# Side-chain swaps in a minibinder against Imm1

The starting design was a 67-residue minibinder modelled with its third strand lying along strands of the target, the immunity protein Imm1 from Actinokineospora.

Target sequence: MTLLAHYSPDDADGVVLATERDVDAFIERLHRDSLRYRARLLAQLYVEDDDSDTAPEIGLGIDHHQALLSYSGHGFDGIWVSTDGNGRPADEHELTFDFMGNLTEFPAHALLPLDRIRIALYDLLATNGQRPTTLDWAPLA

Starting design: MVKVLAYYISEKSVRIKAKDVETGMRFSLQSNAPLSEEEAEALVEVVEKGDFEETKEVLKEVEELKR

Predicted starting complex, target first:
Amino acid sequence: MTLLAHYSPDDADGVVLATERDVDAFIERLHRDSLRYRARLLAQLYVEDDDSDTAPEIGLGIDHHQALLSYSGHGFDGIWVSTDGNGRPADEHELTFDFMGNLTEFPAHALLPLDRIRIALYDLLATNGQRPTTLDWAPLA
Amino acid sequence: MVKVLAYYISEKSVRIKAKDVETGMRFSLQSNAPLSEEEAEALVEVVEKGDFEETKEVLKEVEELKR
Repeated sequence: MTLLAHYSPDDADGVVLATERDVDAFIERLHRDSLRYRARLLAQLYVEDDDSDTAPEIGLGIDHHQALLSYSGHGFDGIWVSTDGNGRPADEHELTFDFMGNLTEFPAHALLPLDRIRIALYDLLATNGQRPTTLDWAPLA
Repeated sequence: MVKVLAYYISEKSVRIKAKDVETGMRFSLQSNAPLSEEEAEALVEVVEKGDFEETKEVLKEVEELKR
């Protein structure tokens, strides 16, 4: 089971994530680049051996010691984001994340402690792209 | 050339999920602009004729035009 992750033009073919250690190294690299560039960064993850039209796409956004996931595909309609499960204020603001120069907005309530997102990514890897059941999800649009 | 797999419209943005037909590269890119369904369909036609970098440029131009 392997994921293919993109966030930097320096890795045009993407980064292969085959193990939990690969996930950890990718998160650390994303975190350090986020601090270096003083920007919230977004990576996009795909299942390496699933090229179907319904193949899942997973966004991984990082902001200091918090992170979010987005999920689309694999039988889910629309785009979903991580949430803490406590309900959402109607007026919660959005944060900007940068994917290779393309700015994407996500609601601030999608951010969770980084360690929770790390565990969810381990589940994503182990299930070959199924939406992690270790998180609560809310529709994004 | 890319194949647009899906697009998603909200009040503030459109997001395009696509795959480059020559390289197989999958990506999603967003324009932070309020587009009508008709505008999004026109954008998709333009996007399908380009590649990843051209799509980023088009999406940025759309944002600037709709500002």

Binder strand 3 made backbone hydrogen bonds to target Q44, Y46 and N102, while strands 1 and 2 and helix 2 supplied surrounding contacts. All structures and effects on binding here are a prediction model's presumably reasonable guesses, not measurements. Each mutant was built on and compared with the reference, the best design up to that point. Swaps always refer to binder residues.

## 1. K17L, K56L

K17 (strand 2) and K56 (helix 2) hydrogen-bonded to the backbone of target A55 and M100, respectively. By the model's reckoning, the mutant bound far more weakly than the reference. It could not be placed reliably, perhaps because leucine side chains cannot donate hydrogen bonds.

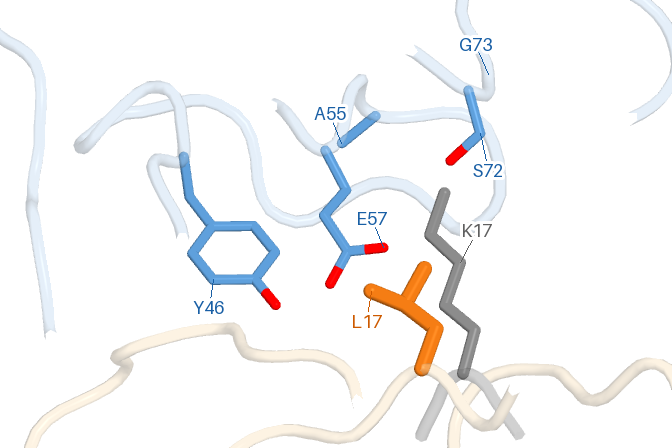
K17L overlaid on the reference pose, with the old side chain gray, the new one orange and target residues, including A55 and E57, blue. Each close-up shows one of several predicted models, with close polar atoms joined by dashes; the text counts only contacts that most of the models share.

## 2. S28P, L29Y

On strand 3, S28 hydrogen-bonded to target Q44 and E57, and L29 rested against target F99 and N102. Given these swaps, the binder was expected to bind far worse. No dependable pose emerged. Proline lacks a backbone amide hydrogen and may have disrupted strand pairing, although tyrosine could also have contributed.

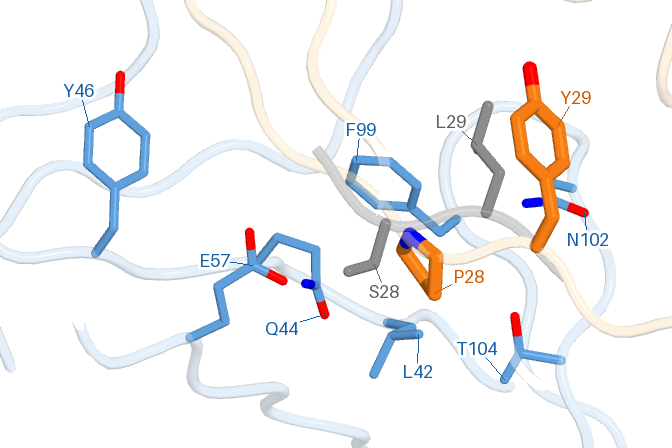
S28P and L29Y with target Q44, E57, F99 and N102.

## 3. R15Q, L29K, Q30Y

R15 (strand 2) contacted target I79 and T104, L29 target F99 and N102, and Q30 target N102 and T104. With these swaps, predicted affinity fell steeply. The binding mode became uncertain; placing charged lysine beside an aromatic patch was one possible cause.

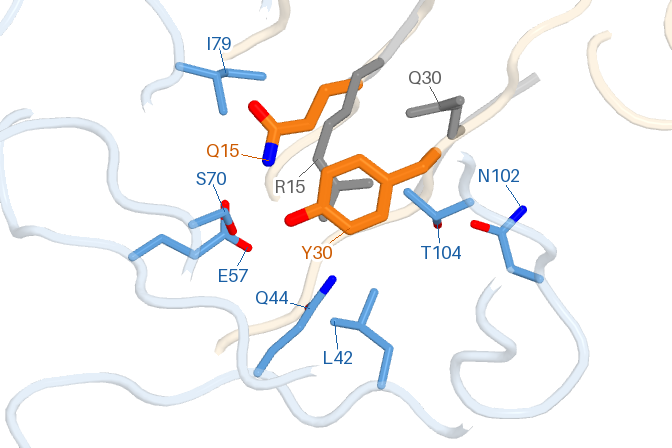
Q30Y and R15Q overlaid on the reference pose near target I79, N102 and T104.

## 4. F27Y, L29Q

The backbone of F27 bonded to target Y46, while L29 touched target F99 and N102. The pair greatly weakened computed binding. The model settled on no clear arrangement, possibly because both swaps added polarity to a hydrophobic strand face.

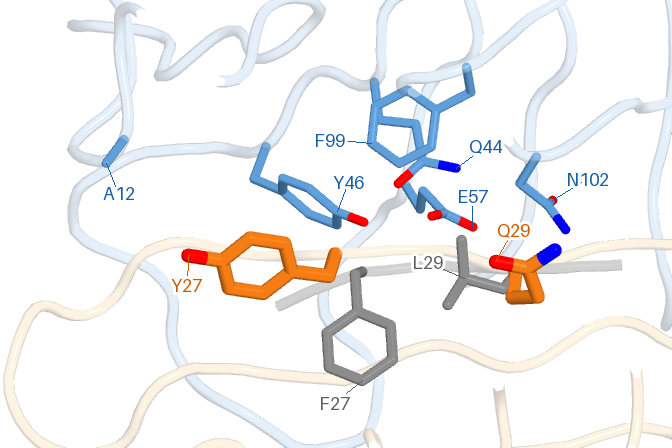
F27Y and L29Q overlaid on the reference pose near target Y46, F99 and N102.

## 5. K19F, L29M

K19 (strand 2) formed a salt bridge and hydrogen bond with target D51; L29 lay against target F99 and N102. Judged by the prediction, this was a large loss for binding. F19 found no steady partner, M29 kept only target N102, and binder K3 lost its salt bridge to target D53. New packing by binder M25 and F27 on target M100 and F99 apparently did not compensate.

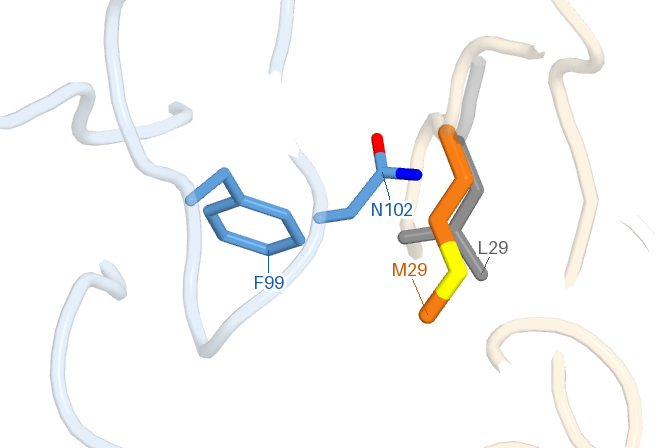
L29M with target F99 and N102.

## 6. S10T

S10 (strand 1) only grazed target A141. The model rated the mutant a stronger binder, and it became the reference. T10 packed against target L140 and A141, probably helped by its extra methyl group and its preference for strands. Binder Y8 also reached target S72, binder E11 paired backbones with target A141, and binder K12 formed a salt bridge with target E94.

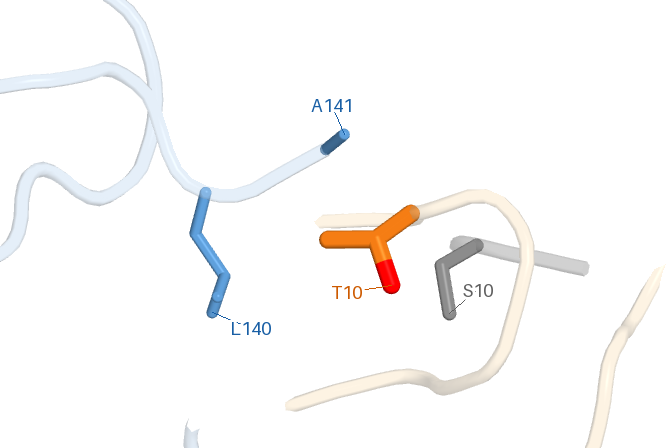
S10T with target L140 and A141.

## 7. E11Y, S28A

Loop residue E11 bonded to the backbone of target A141, and S28 to target Q44 and E57. With both replaced, the binder was expected to bind much worse. Its position was unresolved. Alanine lacks the hydroxyl that bonded to target E57, a plausible contributor.

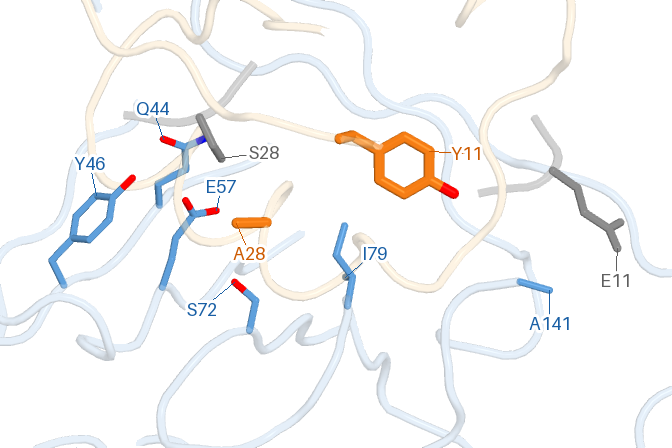
S28A and E11Y overlaid on the reference pose near target Q44, E57 and A141.

## 8. R15Q, R26K, F27L

R15 now formed a salt bridge with target E57 and touched target I79. R26 and F27 engaged target Y46, with R26 also bonding to the backbone of target V47 and D50. Upon these swaps, modelled affinity dropped sharply. No trustworthy complex resulted, perhaps because glutamine lacks arginine's charge and lysine its broad hydrogen-bonding group.

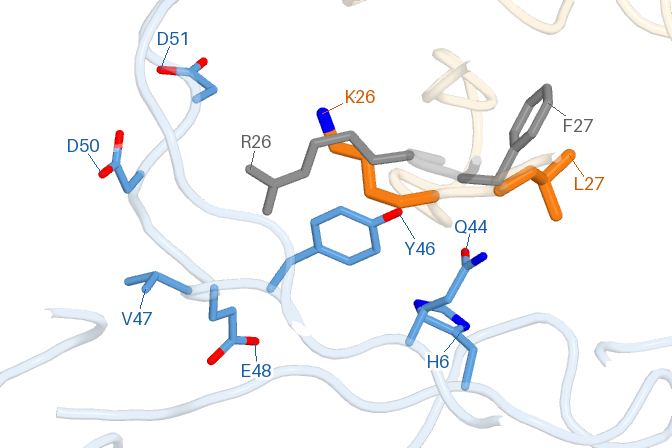
R26K and F27L overlaid on the reference pose near target Y46, V47 and D50.

## 9. E11Q, K56Y

E11 paired with target A141, while K56 bonded to target M100 and touched target N102. The swaps severely weakened predicted binding. Y56 packed against target G101 and N102 without the hydrogen bond, and Q11 made no lasting contact. Salt bridges to target E94 and E57 also vanished, suggesting a wider loosening.

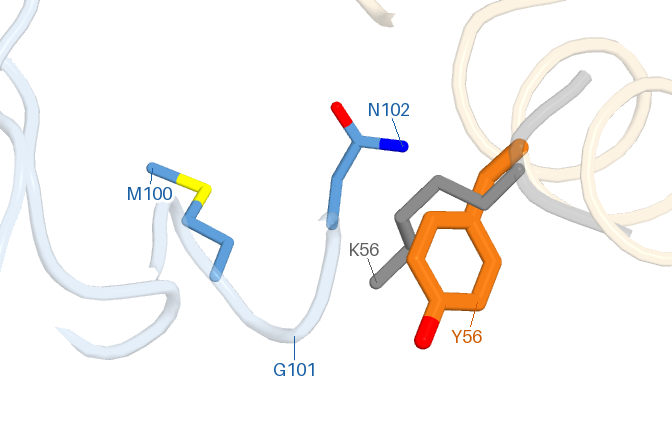
K56Y with target M100, G101 and N102.

## 10. I9R, E11S, M25F

I9 (strand 1) had no steady target contact, E11 bonded to target A141, and M25 (strand 3) brushed target H6. On the model's evidence, the combination was a gain for binding, and it became the reference. S11 added a second hydrogen bond to target A141, F25 packed against target H6, and R9 remained unengaged. The short hydroxyl side chain and the flat ring may both have helped, but neither was tested alone.

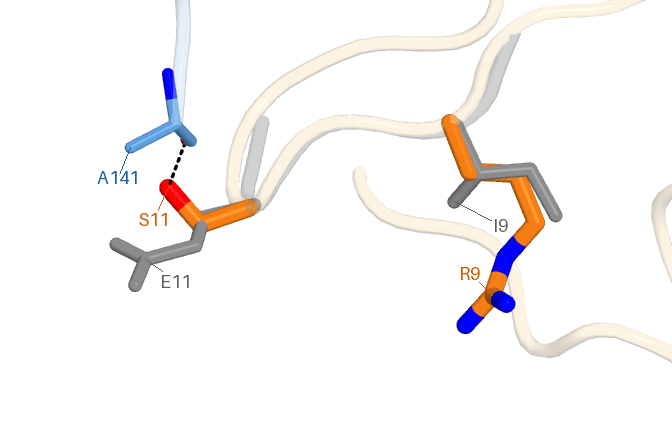
E11S and I9R with target A141.

## 11. Y8H, F25E, F52A

Y8 covered target S72, G78 and I79, F25 met target H6, and F52 (helix 2) met target F99 and M100. The model ranked this mutant far below the reference as a binder. It lacked a convincing pose, plausibly because three large aromatic side chains were lost together.

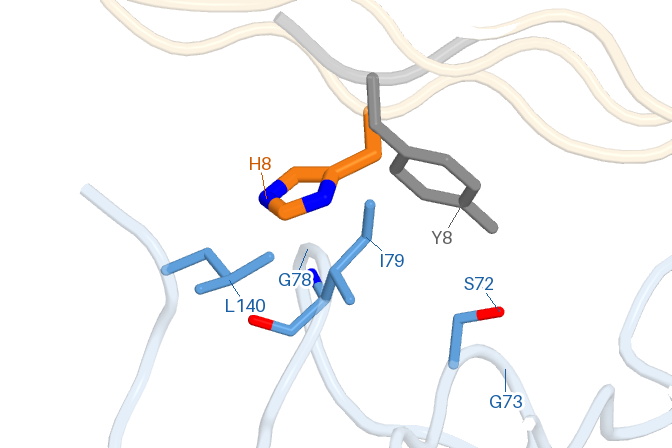
Y8H overlaid on the reference pose near target S72, G78 and I79.

## 12. R26I, S28N

R26 held target Y46, V47 and D50, and S28 held target Q44 and E57. Carrying these swaps, the binder was predicted to bind far worse. Its placement was unreliable. Isoleucine cannot reproduce arginine's hydrogen bonds, and asparagine may have fitted serine's site poorly.

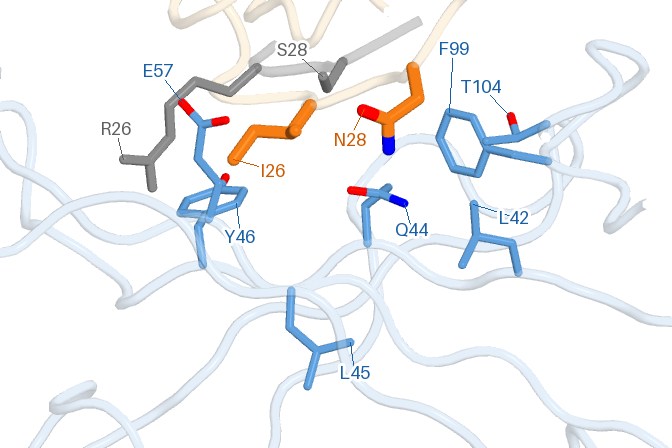
R26I and S28N with target Q44, Y46 and E57.

## 13. R15S, K17F, L29V

R15 engaged target E57 and I79, K17 target A55, and L29 target F99 and N102. With this modification, computed affinity fell heavily. S15 scarcely reached target I79, F17 lay against target Y46 and E57, and V29 retained only target N102. Removing two positive charges near the acidic target E57 probably contributed.

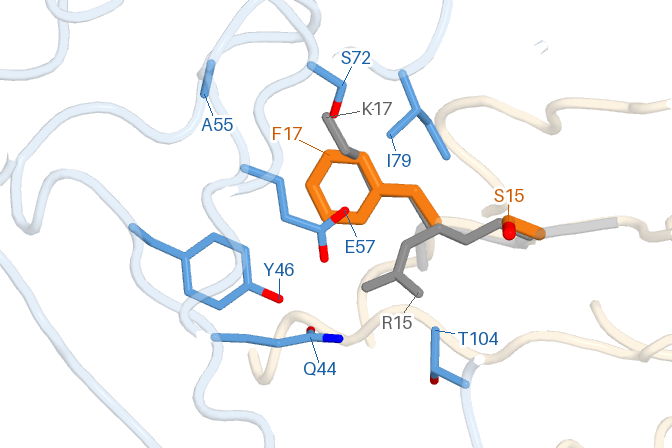
K17F and R15S with target Y46, A55, E57 and I79.

## 14. F25H, F27L, Q30G

F25 touched target H6, F27 bonded to target Y46, and Q30 contacted target N102, T104 and E105. These swaps greatly weakened modelled binding. No firm pose was found. Flexible glycine may have destabilized strand 3, compounding the loss of two phenyl rings.

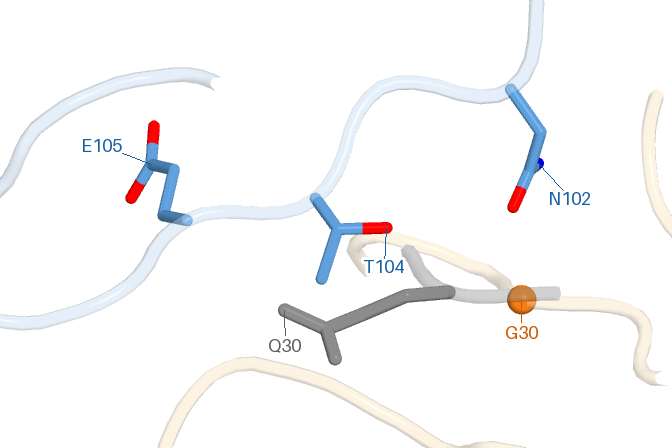
Q30G with target N102, T104 and E105.

## 15. A18F, L29F

A18 (strand 2) had no steady target contact, whereas L29 sat against target F99 and N102. As modelled, the pair was a gain for binding and became the reference. F29 kept both partners, plausibly fitting better ring against ring, while F18 acquired none. Binder R15 gained target F106 and binder F25 gained target L4 and D13, although binder F52 lost its packing and binder F27 its bond to target Y46. An indirect contribution from F18 remained possible.

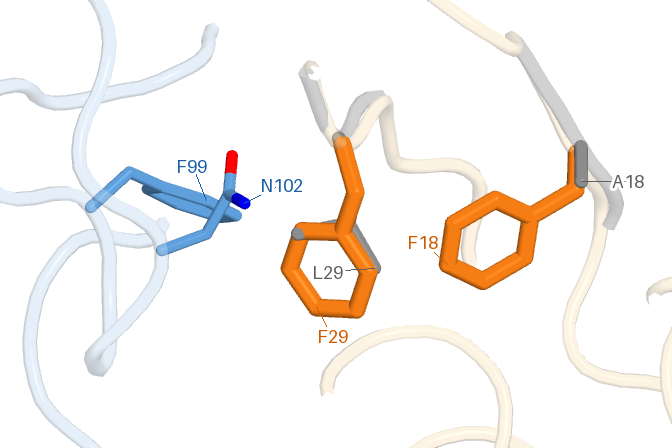
L29F and A18F with target F99 and N102.

## 16. S11P, R15W, F25M

S11 bonded to target A141, R15 engaged target E57, I79 and F106, and F25 covered target L4, H6 and D13. By the model's estimate, the mutant was a much weaker binder. P11 merely packed against target A141, and M25 touched target H6 and M100. W15 spread over target I79, T104, F106 and L140, but added packing apparently could not offset the lost salt bridge and hydrogen bonds.

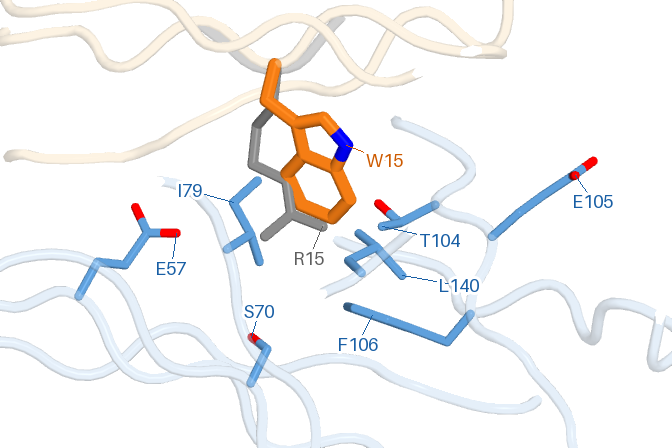
R15W with target E57, I79, F106 and L140.

## 17. R9K, F29L

R9 had no stable partner on the target; F29 touched target F99 and N102. Given these swaps, the binder was expected to bind worse. K9 stayed unengaged, L29 reached only target N102, and salt bridges to target E94 and E57 disappeared while one to target D53 formed. Since binder F18 remained, this suggested that F29 mattered, though R9K was not excluded.

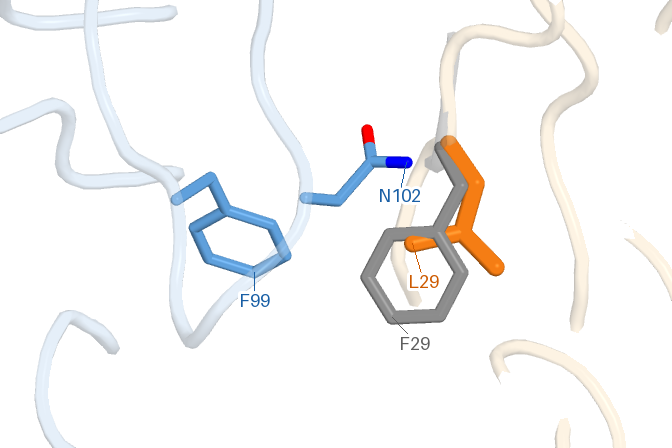
F29L with target F99 and N102.

## The final design and what Imm1 favors

Mutant 15 was the best overall, carrying I9R, S10T, E11S, A18F, M25F and L29F. It was predicted to bind far better than the starting design, through a confidently modelled interface.

Final design: MVKVLAYYRTSKSVRIKFKDVETGFRFSFQSNAPLSEEEAEALVEVVEKGDFEETKEVLKEVEELKR

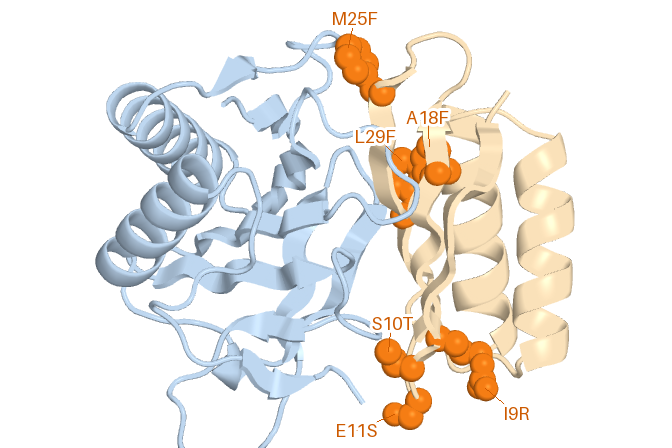
The final complex, with the target pale blue, the binder pale orange and side chains that differ from the start as orange spheres.

The predictions favored an intact binder strand 3, with phenylalanines at 25, 27 and 29 covering target H6 and F99. Between and beside them, binder R26 reached the target backbone, small polar S28 bonded to target Q44 and E57, and Q30 and N32 followed target residues 102 to 105.

Around this strand, they favored basic binder residues: K12 and R15 for target E94 and E57, and K17 and K56 for the backbone of target A55 and M100. Aromatic binder Y8 covered target I79, while the small hydroxyl-bearing T10 and S11 suited the target's C-terminal end.

Only S10T was tested alone, so the other preferences remain inferences. With that caveat, the predictions argued against proline or glycine in strand 3, polar or smaller residues at binder position 29, replacing binder S28, and trading the binder's charged anchors for hydrophobic bulk.